Edits to a minibinder against a RepB-like DNA primase domain

The target is a RepB-like DNA primase domain-containing protein from Hyphomicrobiales, and the sequence shown may be one domain of it. The site spans the target helix bearing Q49 to L57, the following Q58 to A61 loop, the K31 to T33 loop with neighbouring strand residues, and a patch around I165, R173 and P179.

Target sequence: MSLGIAADTSAAISFLEAVHSDGLWSLTAIKPTGGPPTGKVFTPAEREQAVGWIDALQGVAGLYYSVNEVRPDFRGVKATKADIVAAHYAHVDIDHLDGLERLRIYKLPPSLIVFSGGGYQAFWKFAEPTTDLERVERINRQLAADLGGDNCHNIDRIMRLPGTINLPNAKKRKAGRAPMLAYVVEGI

Starting binder, a three-helix design of 64 residues: MLTPEERYRKARRAGQKLAYQFIKEEAKAQGKTKLDVLEEFWGNIGSKSKEFLKEKIEEEEKKE

In silico complex, binder last:
Amino acid sequence: MSLGIAADTSAAISFLEAVHSDGLWSLTAIKPTGGPPTGKVFTPAEREQAVGWIDALQGVAGLYYSVNEVRPDFRGVKATKADIVAAHYAHVDIDHLDGLERLRIYKLPPSLIVFSGGGYQAFWKFAEPTTDLERVERINRQLAADLGGDNCHNIDRIMRLPGTINLPNAKKRKAGRAPMLAYVVEGI
Amino acid sequence: MLTPEERYRKARRAGQKLAYQFIKEEAKAQGKTKLDVLEEFWGNIGSKSKEFLKEKIEEEEKKE
């Protein structure tokens, strides 16, 4: 029998508590084959509810979170740019397995690195949260250019939630991709 | 007012309902049974939710 992997919902919650300690946890669920997103919003005070919801979807759906701070009354699915009020980090998504090496030699050491199952995501914490979101997108675009990231600069970006299972679609499974646990490589 | 445990259970049930819906949609799109889809995604993953979903699928298929 092939070795199984285990979901780590506790790690997912710890991550959310670290990066969205005071704001909303705007979570998105998407089928491995794609399709319309769905989701649910939690506050940190609702951590037990988030545990239950995340656990129920582990291994069935891709689970993502909104990287930037959403407006406190947001209750929709997958926040748009109009719903974003602040950024605490610049970010990049490098969809290549050599992304960790690129990040470790980069001139600006990241605050946080996440293995997403297919590559690496990295975050640089601002000294203070910023509402200058156009500047954040310019910074993110430059990070992508420097590091070989792709079309990931948008302020309404969702990212794979660490502690959750990245499920390949049918095409990737035929190419040999297995389910992978996303996890924090360093930081936090 | 719901207790913390009742809120947890409500959120878990909402997630389980969504998981079942995703499996059903994928089965239809792929021309596979719901059990085939569940095993394809969860075959290598140990979880209490896998057993719950398997039982729910079996119950619903007996009605069909």

Nothing here is measured in a laboratory: all structures and outcomes are computed predictions. Each variant is made from, and compared with, the best design so far, called the template. Edits always refer to binder residues.

1. Relative to the template, A11->R + E25->M makes a far poorer predicted binder. Both positions lie in helix 1, where A11 rests against target Q49 and E25 forms a salt bridge with target K31. Arginine may crowd the first contact, and methionine cannot supply the second's charge. The variant has no reliable pose to distinguish these causes.

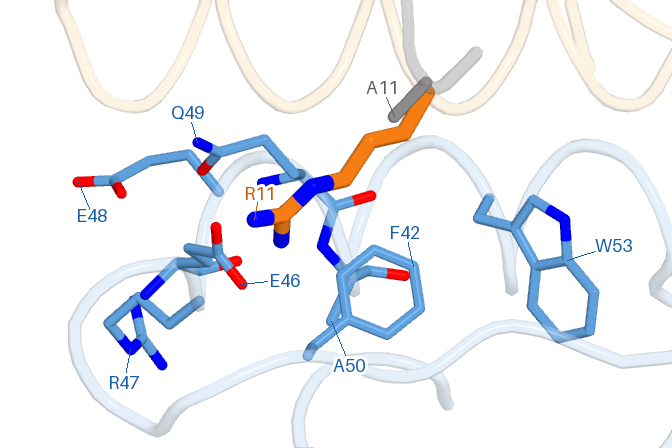
A11->R overlaid on the template's pose near target Q49 and W53, with the old side chain gray, the new one orange and target residues blue. In every panel, a dashed line is a polar contact in that particular model; a bond that most other predictions lack is treated as absent in the text.

2. The binder is modified by R7->K + E40->Q, and its predicted affinity holds about steady. Lysine takes over arginine's contact with target Q49. In helix 2, neutral glutamine gives up the salt bridge to target R173 and only grazes that residue, suggesting that this ion pair is dispensable here. The template is unchanged.

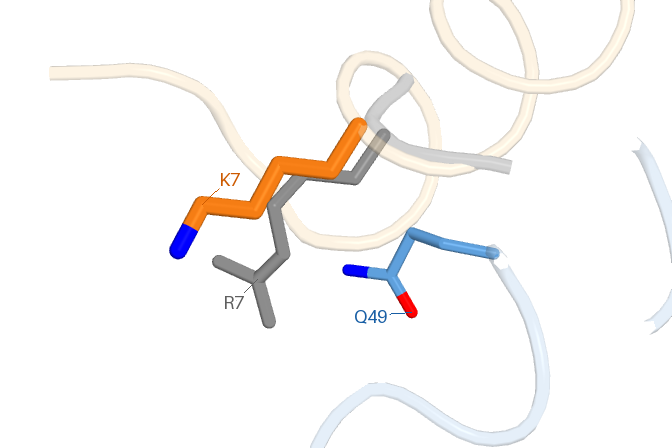
R7->K beside target Q49.

3. With R12->S + A19->L, modelled binding weakens sharply. In the template, R12 lies over target G52 and A19 meets target V60. Serine may be too short to cover the glycine, or leucine too large for alanine's space, but no dependable complex emerges to show which.

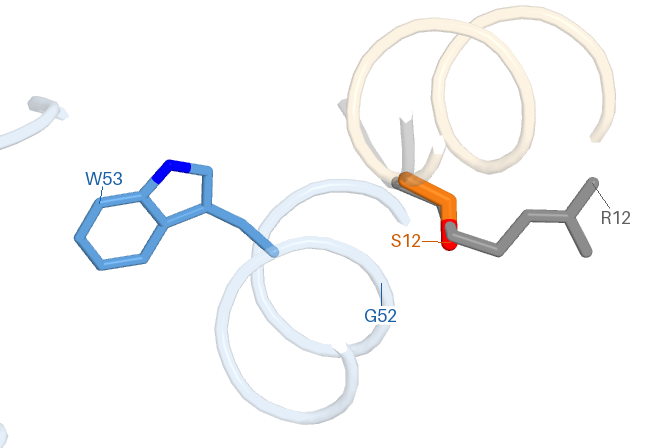
R12->S overlaid on the template's pose near target G52 and W53.

4. The set R7->M + E26->K is predicted to underperform the template by a wide margin, and its placement is uncertain. Methionine removes the charge beside target Q49. Lysine replaces a glutamate that hydrogen-bonds to target T33, and brings a positive charge toward the loop carrying target K31. That seems unfavorable, although neither edit is isolated.

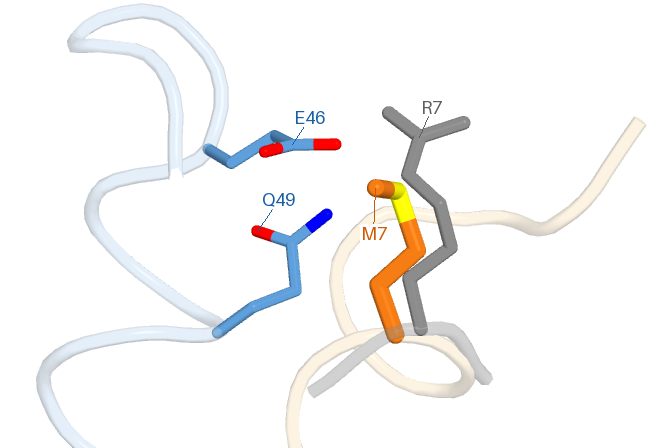
R7->M overlaid on the template's pose near target E46 and Q49.

5. Introducing R7->K + W42->Y greatly lowers predicted affinity and leaves no credible pose. Since K7 is tolerated in variant 2, suspicion falls on position 42 in helix 2. The tryptophan covers target G59 and V60 and hydrogen-bonds to the backbone of target Q58 and G59, a fit that tyrosine's different ring and donor geometry may not reproduce.

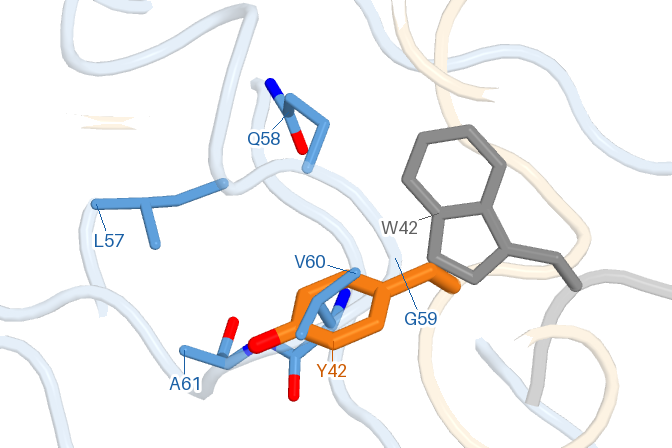
W42->Y overlaid on the template's pose near target Q58, G59 and V60.

6. With S49->T, the binder is expected to bind more tightly. In helix 3, serine only brushes target D55 and A56, whereas threonine hydrogen-bonds to the A56 backbone; its added methyl group may help orient the hydroxyl. Binder N44 also gains a hydrogen bond to the target I5 backbone and binder I45 reaches target V60, while binder W42 loses its packing against target G59. This variant becomes the template.

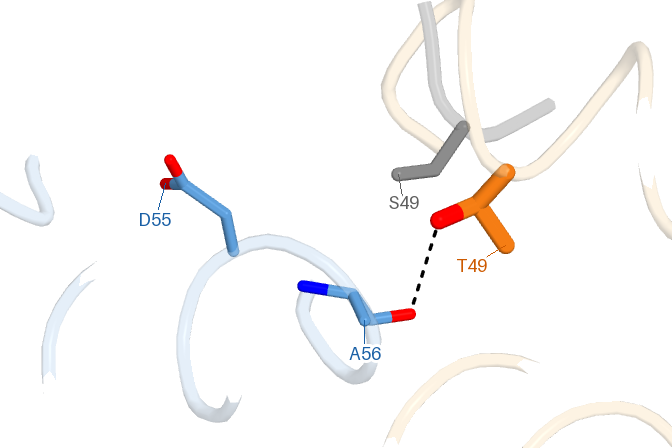
S49->T beside target D55 and A56.

7. Against the new template, L18->S + N44->Y gives a much poorer predicted binder, with no settled pose. L18 in helix 1 makes hydrophobic contact with target T38 and L57, which a small polar serine is unlikely to maintain. N44 in helix 2 bonds to the target I5 backbone and touches target P179, where a tyrosine ring may not fit. Either edit could account for the loss.

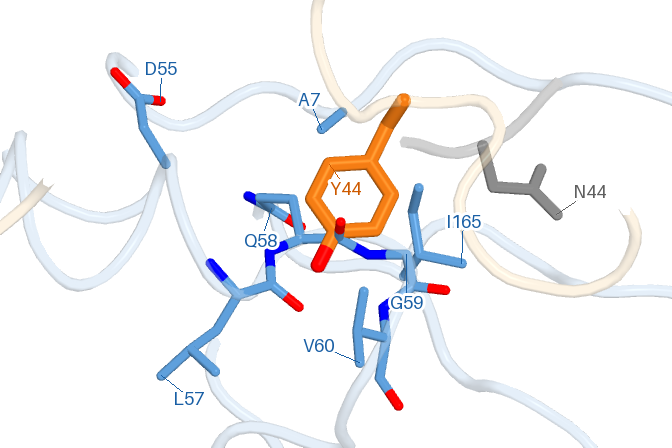
N44->Y overlaid on the template's pose near target G59, V60 and I165.

8. The binder is altered by N44->L alone, and its computed affinity falls steeply. Leucine is close to asparagine in size but cannot make its side-chain hydrogen bond to the target I5 backbone. That bond may matter in this particular template, though without a trustworthy pose the cause remains open.

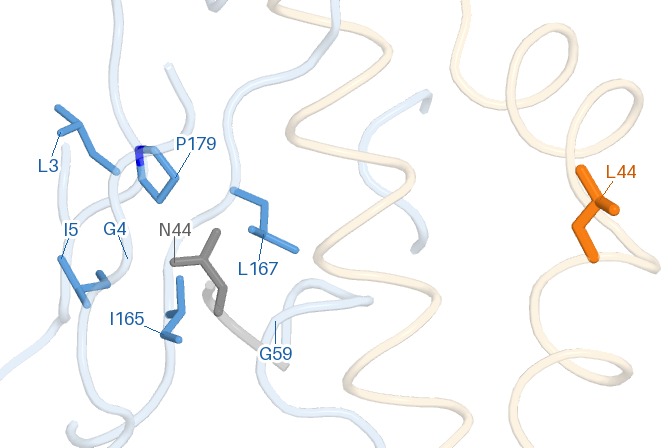
N44->L overlaid on the template's pose near target I5, I165 and P179.

9. With F22->L + A29->D, predicted binding improves. In helix 1, F22 spreads over target A29, K31, T38, V60 and A61, while leucine retains only K31. Binder position 29, previously without a stable contact, now forms a salt bridge with target K31 and a hydrogen bond with target T33, as binder E25 loses its own bridge to K31. Binder L18 gains target W53, and binder E26 gains target P32 and the T33 backbone. The new polar contacts plausibly offset the lost aromatic packing, but the edits are not tested separately. Both enter the template.

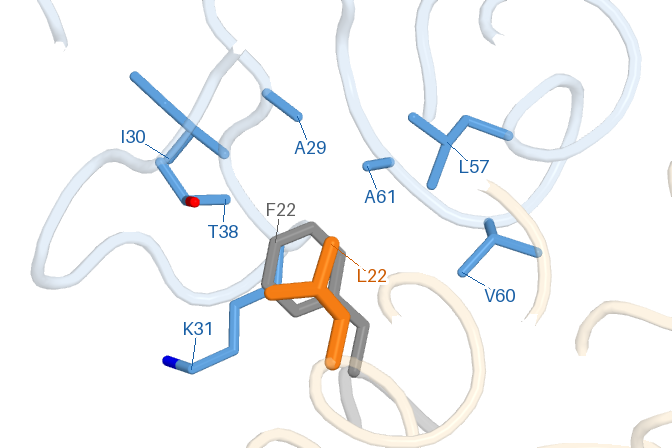
F22->L among target A29, K31, T38, V60 and A61.

10. R7->E is predicted to roughly match the template. Glutamate lies against target Q49 just as arginine does, so this contact seems indifferent to the sign of the charge. The template keeps R7.

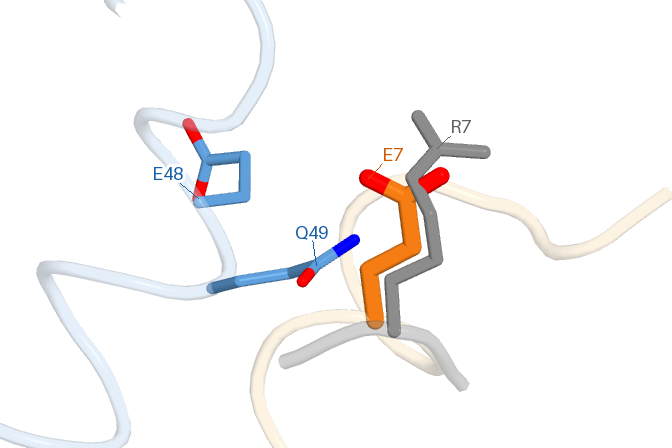
R7->E beside target E48 and Q49.

11. Introducing R12->K + G15->R lowers modelled affinity drastically, and no reliable complex forms. Lysine is a conservative replacement over target G52. The larger change is at G15, where helix 1 passes target W53, A56 and L57 with only slight contact. An arginine there may wedge the two helices apart, although its effect is not isolated.

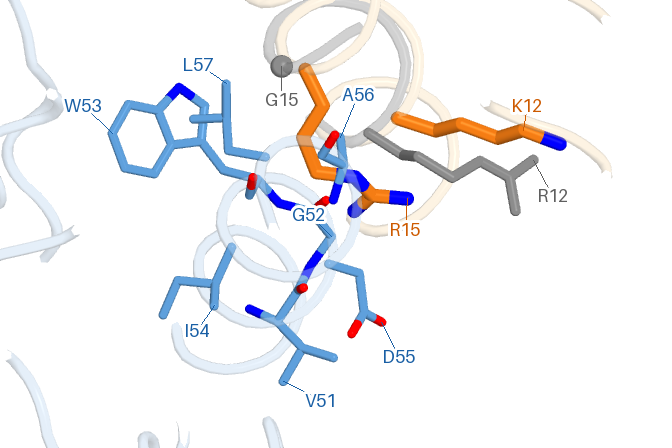
R12->K + G15->R overlaid on the template's pose near target G52, W53, A56 and L57.

12. With G15->M + E26->L, the binder is expected to bind far less tightly. Position 15 again receives a long side chain, this time uncharged, and again the pose is unresolved, consistent with a shortage of room. However, leucine also removes E26's hydrogen bonds to the side chain and backbone of target T33.

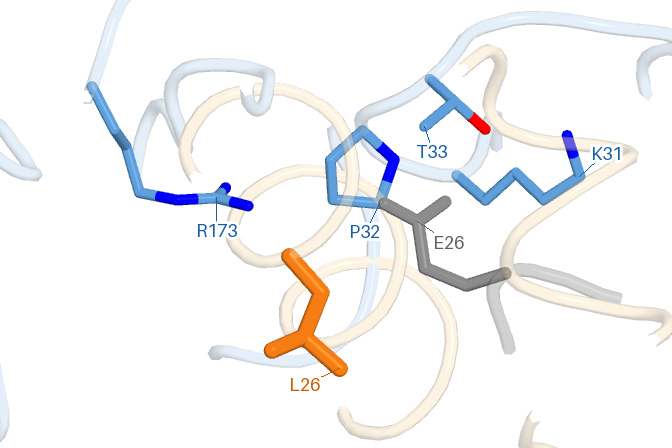
E26->L overlaid on the template's pose near target K31, P32 and T33.

13. Compared with the template, E26->Q + Q30->E yields a better predicted binder. The pair shifts a negative charge one turn along helix 1. Q26 stays against target P32 and T33 but drops the hydrogen bonds, so their loss alone is unlikely to explain variants 4 and 12. Position 30, formerly only skimming target T33, A170 and R173, now leans on T33 and forms a salt bridge with R173. Binder F41 also gains target P168 and P179. The charge appears better placed, and both edits are carried forward.

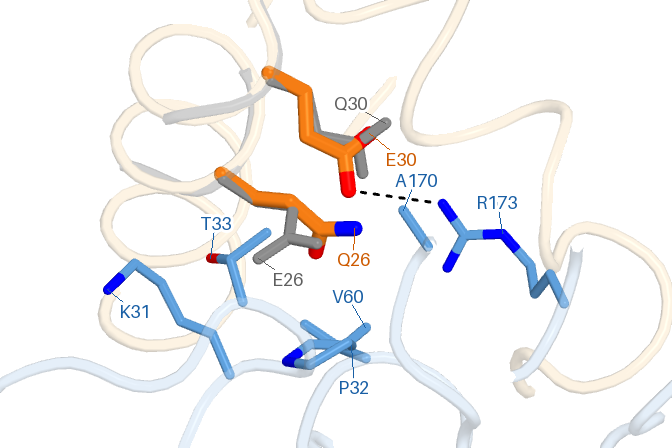
E26->Q + Q30->E near target P32, T33, A170 and R173.

14. The binder receives E30->Y + T49->K, and its predicted affinity drops markedly. Tyrosine touches target T33 and A170 but forfeits the R173 salt bridge. Lysine exchanges the hydrogen bond to the target A56 backbone for bonds to the backbone of target D55 and Q58. Among other shifts, binder E25 regains its bridge to target K31, while binder I23 leaves target V60 and binder E40 stops packing against target R173. The new contacts evidently do not make up for the old, though neither edit can be singled out.

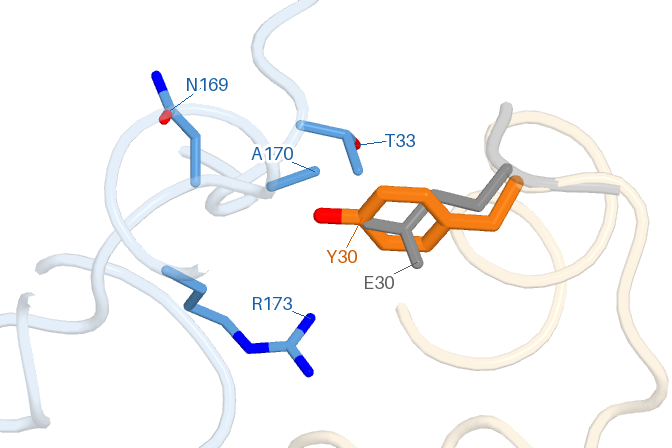
E30->Y near target T33, A170 and R173.

15. With P4->K + E30->F, computed binding weakens greatly and the pose becomes uncertain. P4, near the start of helix 1, has only marginal contact with target E48. Phenylalanine, like tyrosine before it, cannot pair with target R173, so the lost charge at position 30 is a plausible common cause, although both variants carry a second edit.

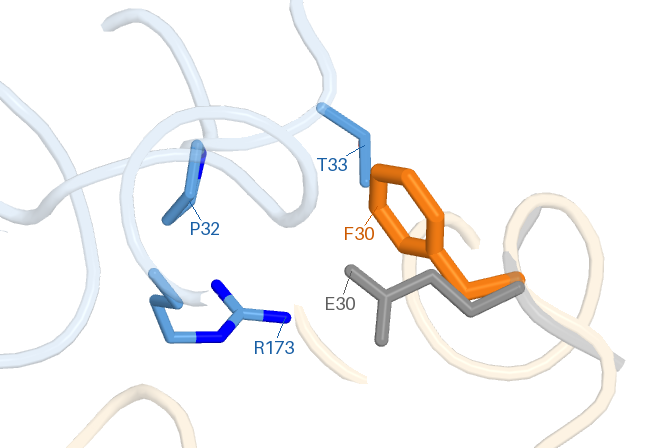
E30->F overlaid on the template's pose near target P32, T33 and R173.

16. The set N44->L + K48->S is predicted to outperform the template. Leucine gives up the backbone hydrogen bond and nestles among target I5, I165 and P179, a nonpolar patch suited to it. Binder position 48, in helix 3, has no lasting target contact before or after. The same leucine is strongly disfavored in variant 8, so its effect apparently depends on S48, on the edits adopted since, or on both; the contacts do not resolve this. Both edits join the template.

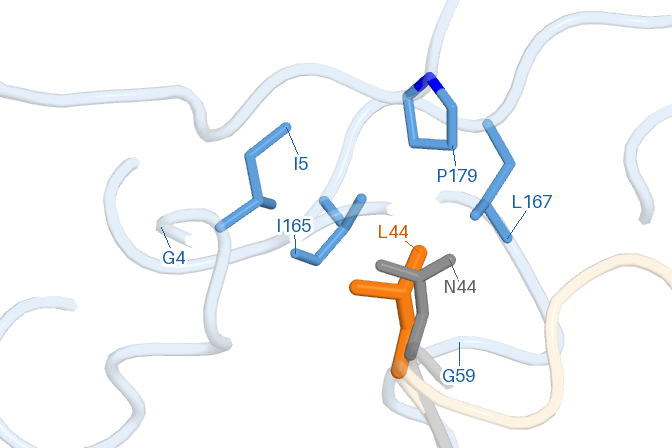
N44->L among target I5, I165 and P179.

17. Introducing R7->F lowers predicted affinity severely, leaving no dependable pose. Arginine, lysine and glutamate can each sit against target Q49, so a rigid, nonpolar ring may be ill suited to this polar surface. The result with methionine in variant 4 agrees, though a second edit confounds it.

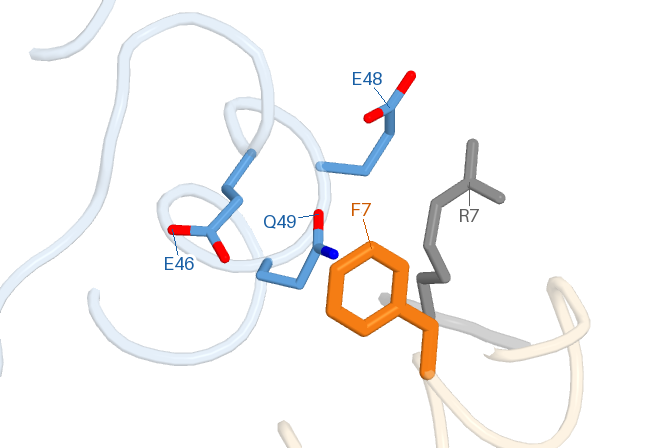
R7->F overlaid on the template's pose near target E46, E48 and Q49.

The best design overall is variant 16, which carries F22->L + E26->Q + A29->D + Q30->E + N44->L + K48->S + S49->T. It is predicted to bind far better than the starting design, and its interface is modelled with confidence.

Final sequence: MLTPEERYRKARRAGQKLAYQLIKEQAKDEGKTKLDVLEEFWGLIGSSTKEFLKEKIEEEEKKE

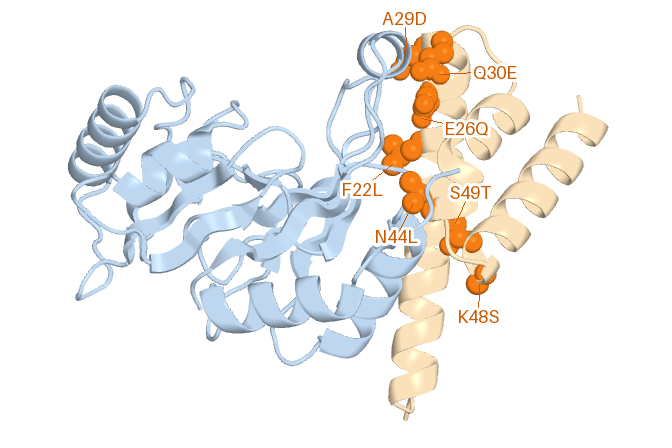
The final complex, with the target pale blue, the binder pale orange and side chains that differ from the start as orange spheres.

Against this target, the predictions favor acidic residues at binder positions 29 and 30, paired with target K31 and R173, and a polar residue at 26 beside target P32. They favor nonpolar packing from binder L18 onto target T38, W53 and L57, from binder A19, I23 and I45 onto target V60, and from binder F41 onto target L167, P168 and P179. Leucine at binder position 44 suits target I5, I165 and P179, but is favored only in the later design with S48. Threonine at binder position 49 supplies a hydrogen bond to the target A56 backbone, and position 7 accepts a flexible side chain of either charge.

The predictions argue against phenylalanine at binder position 7. Less certainly, because the edits come in pairs, they also argue against bulk at 11, 15 and 19, aromatic rings at 30, serine at 18 and tyrosine in place of W42.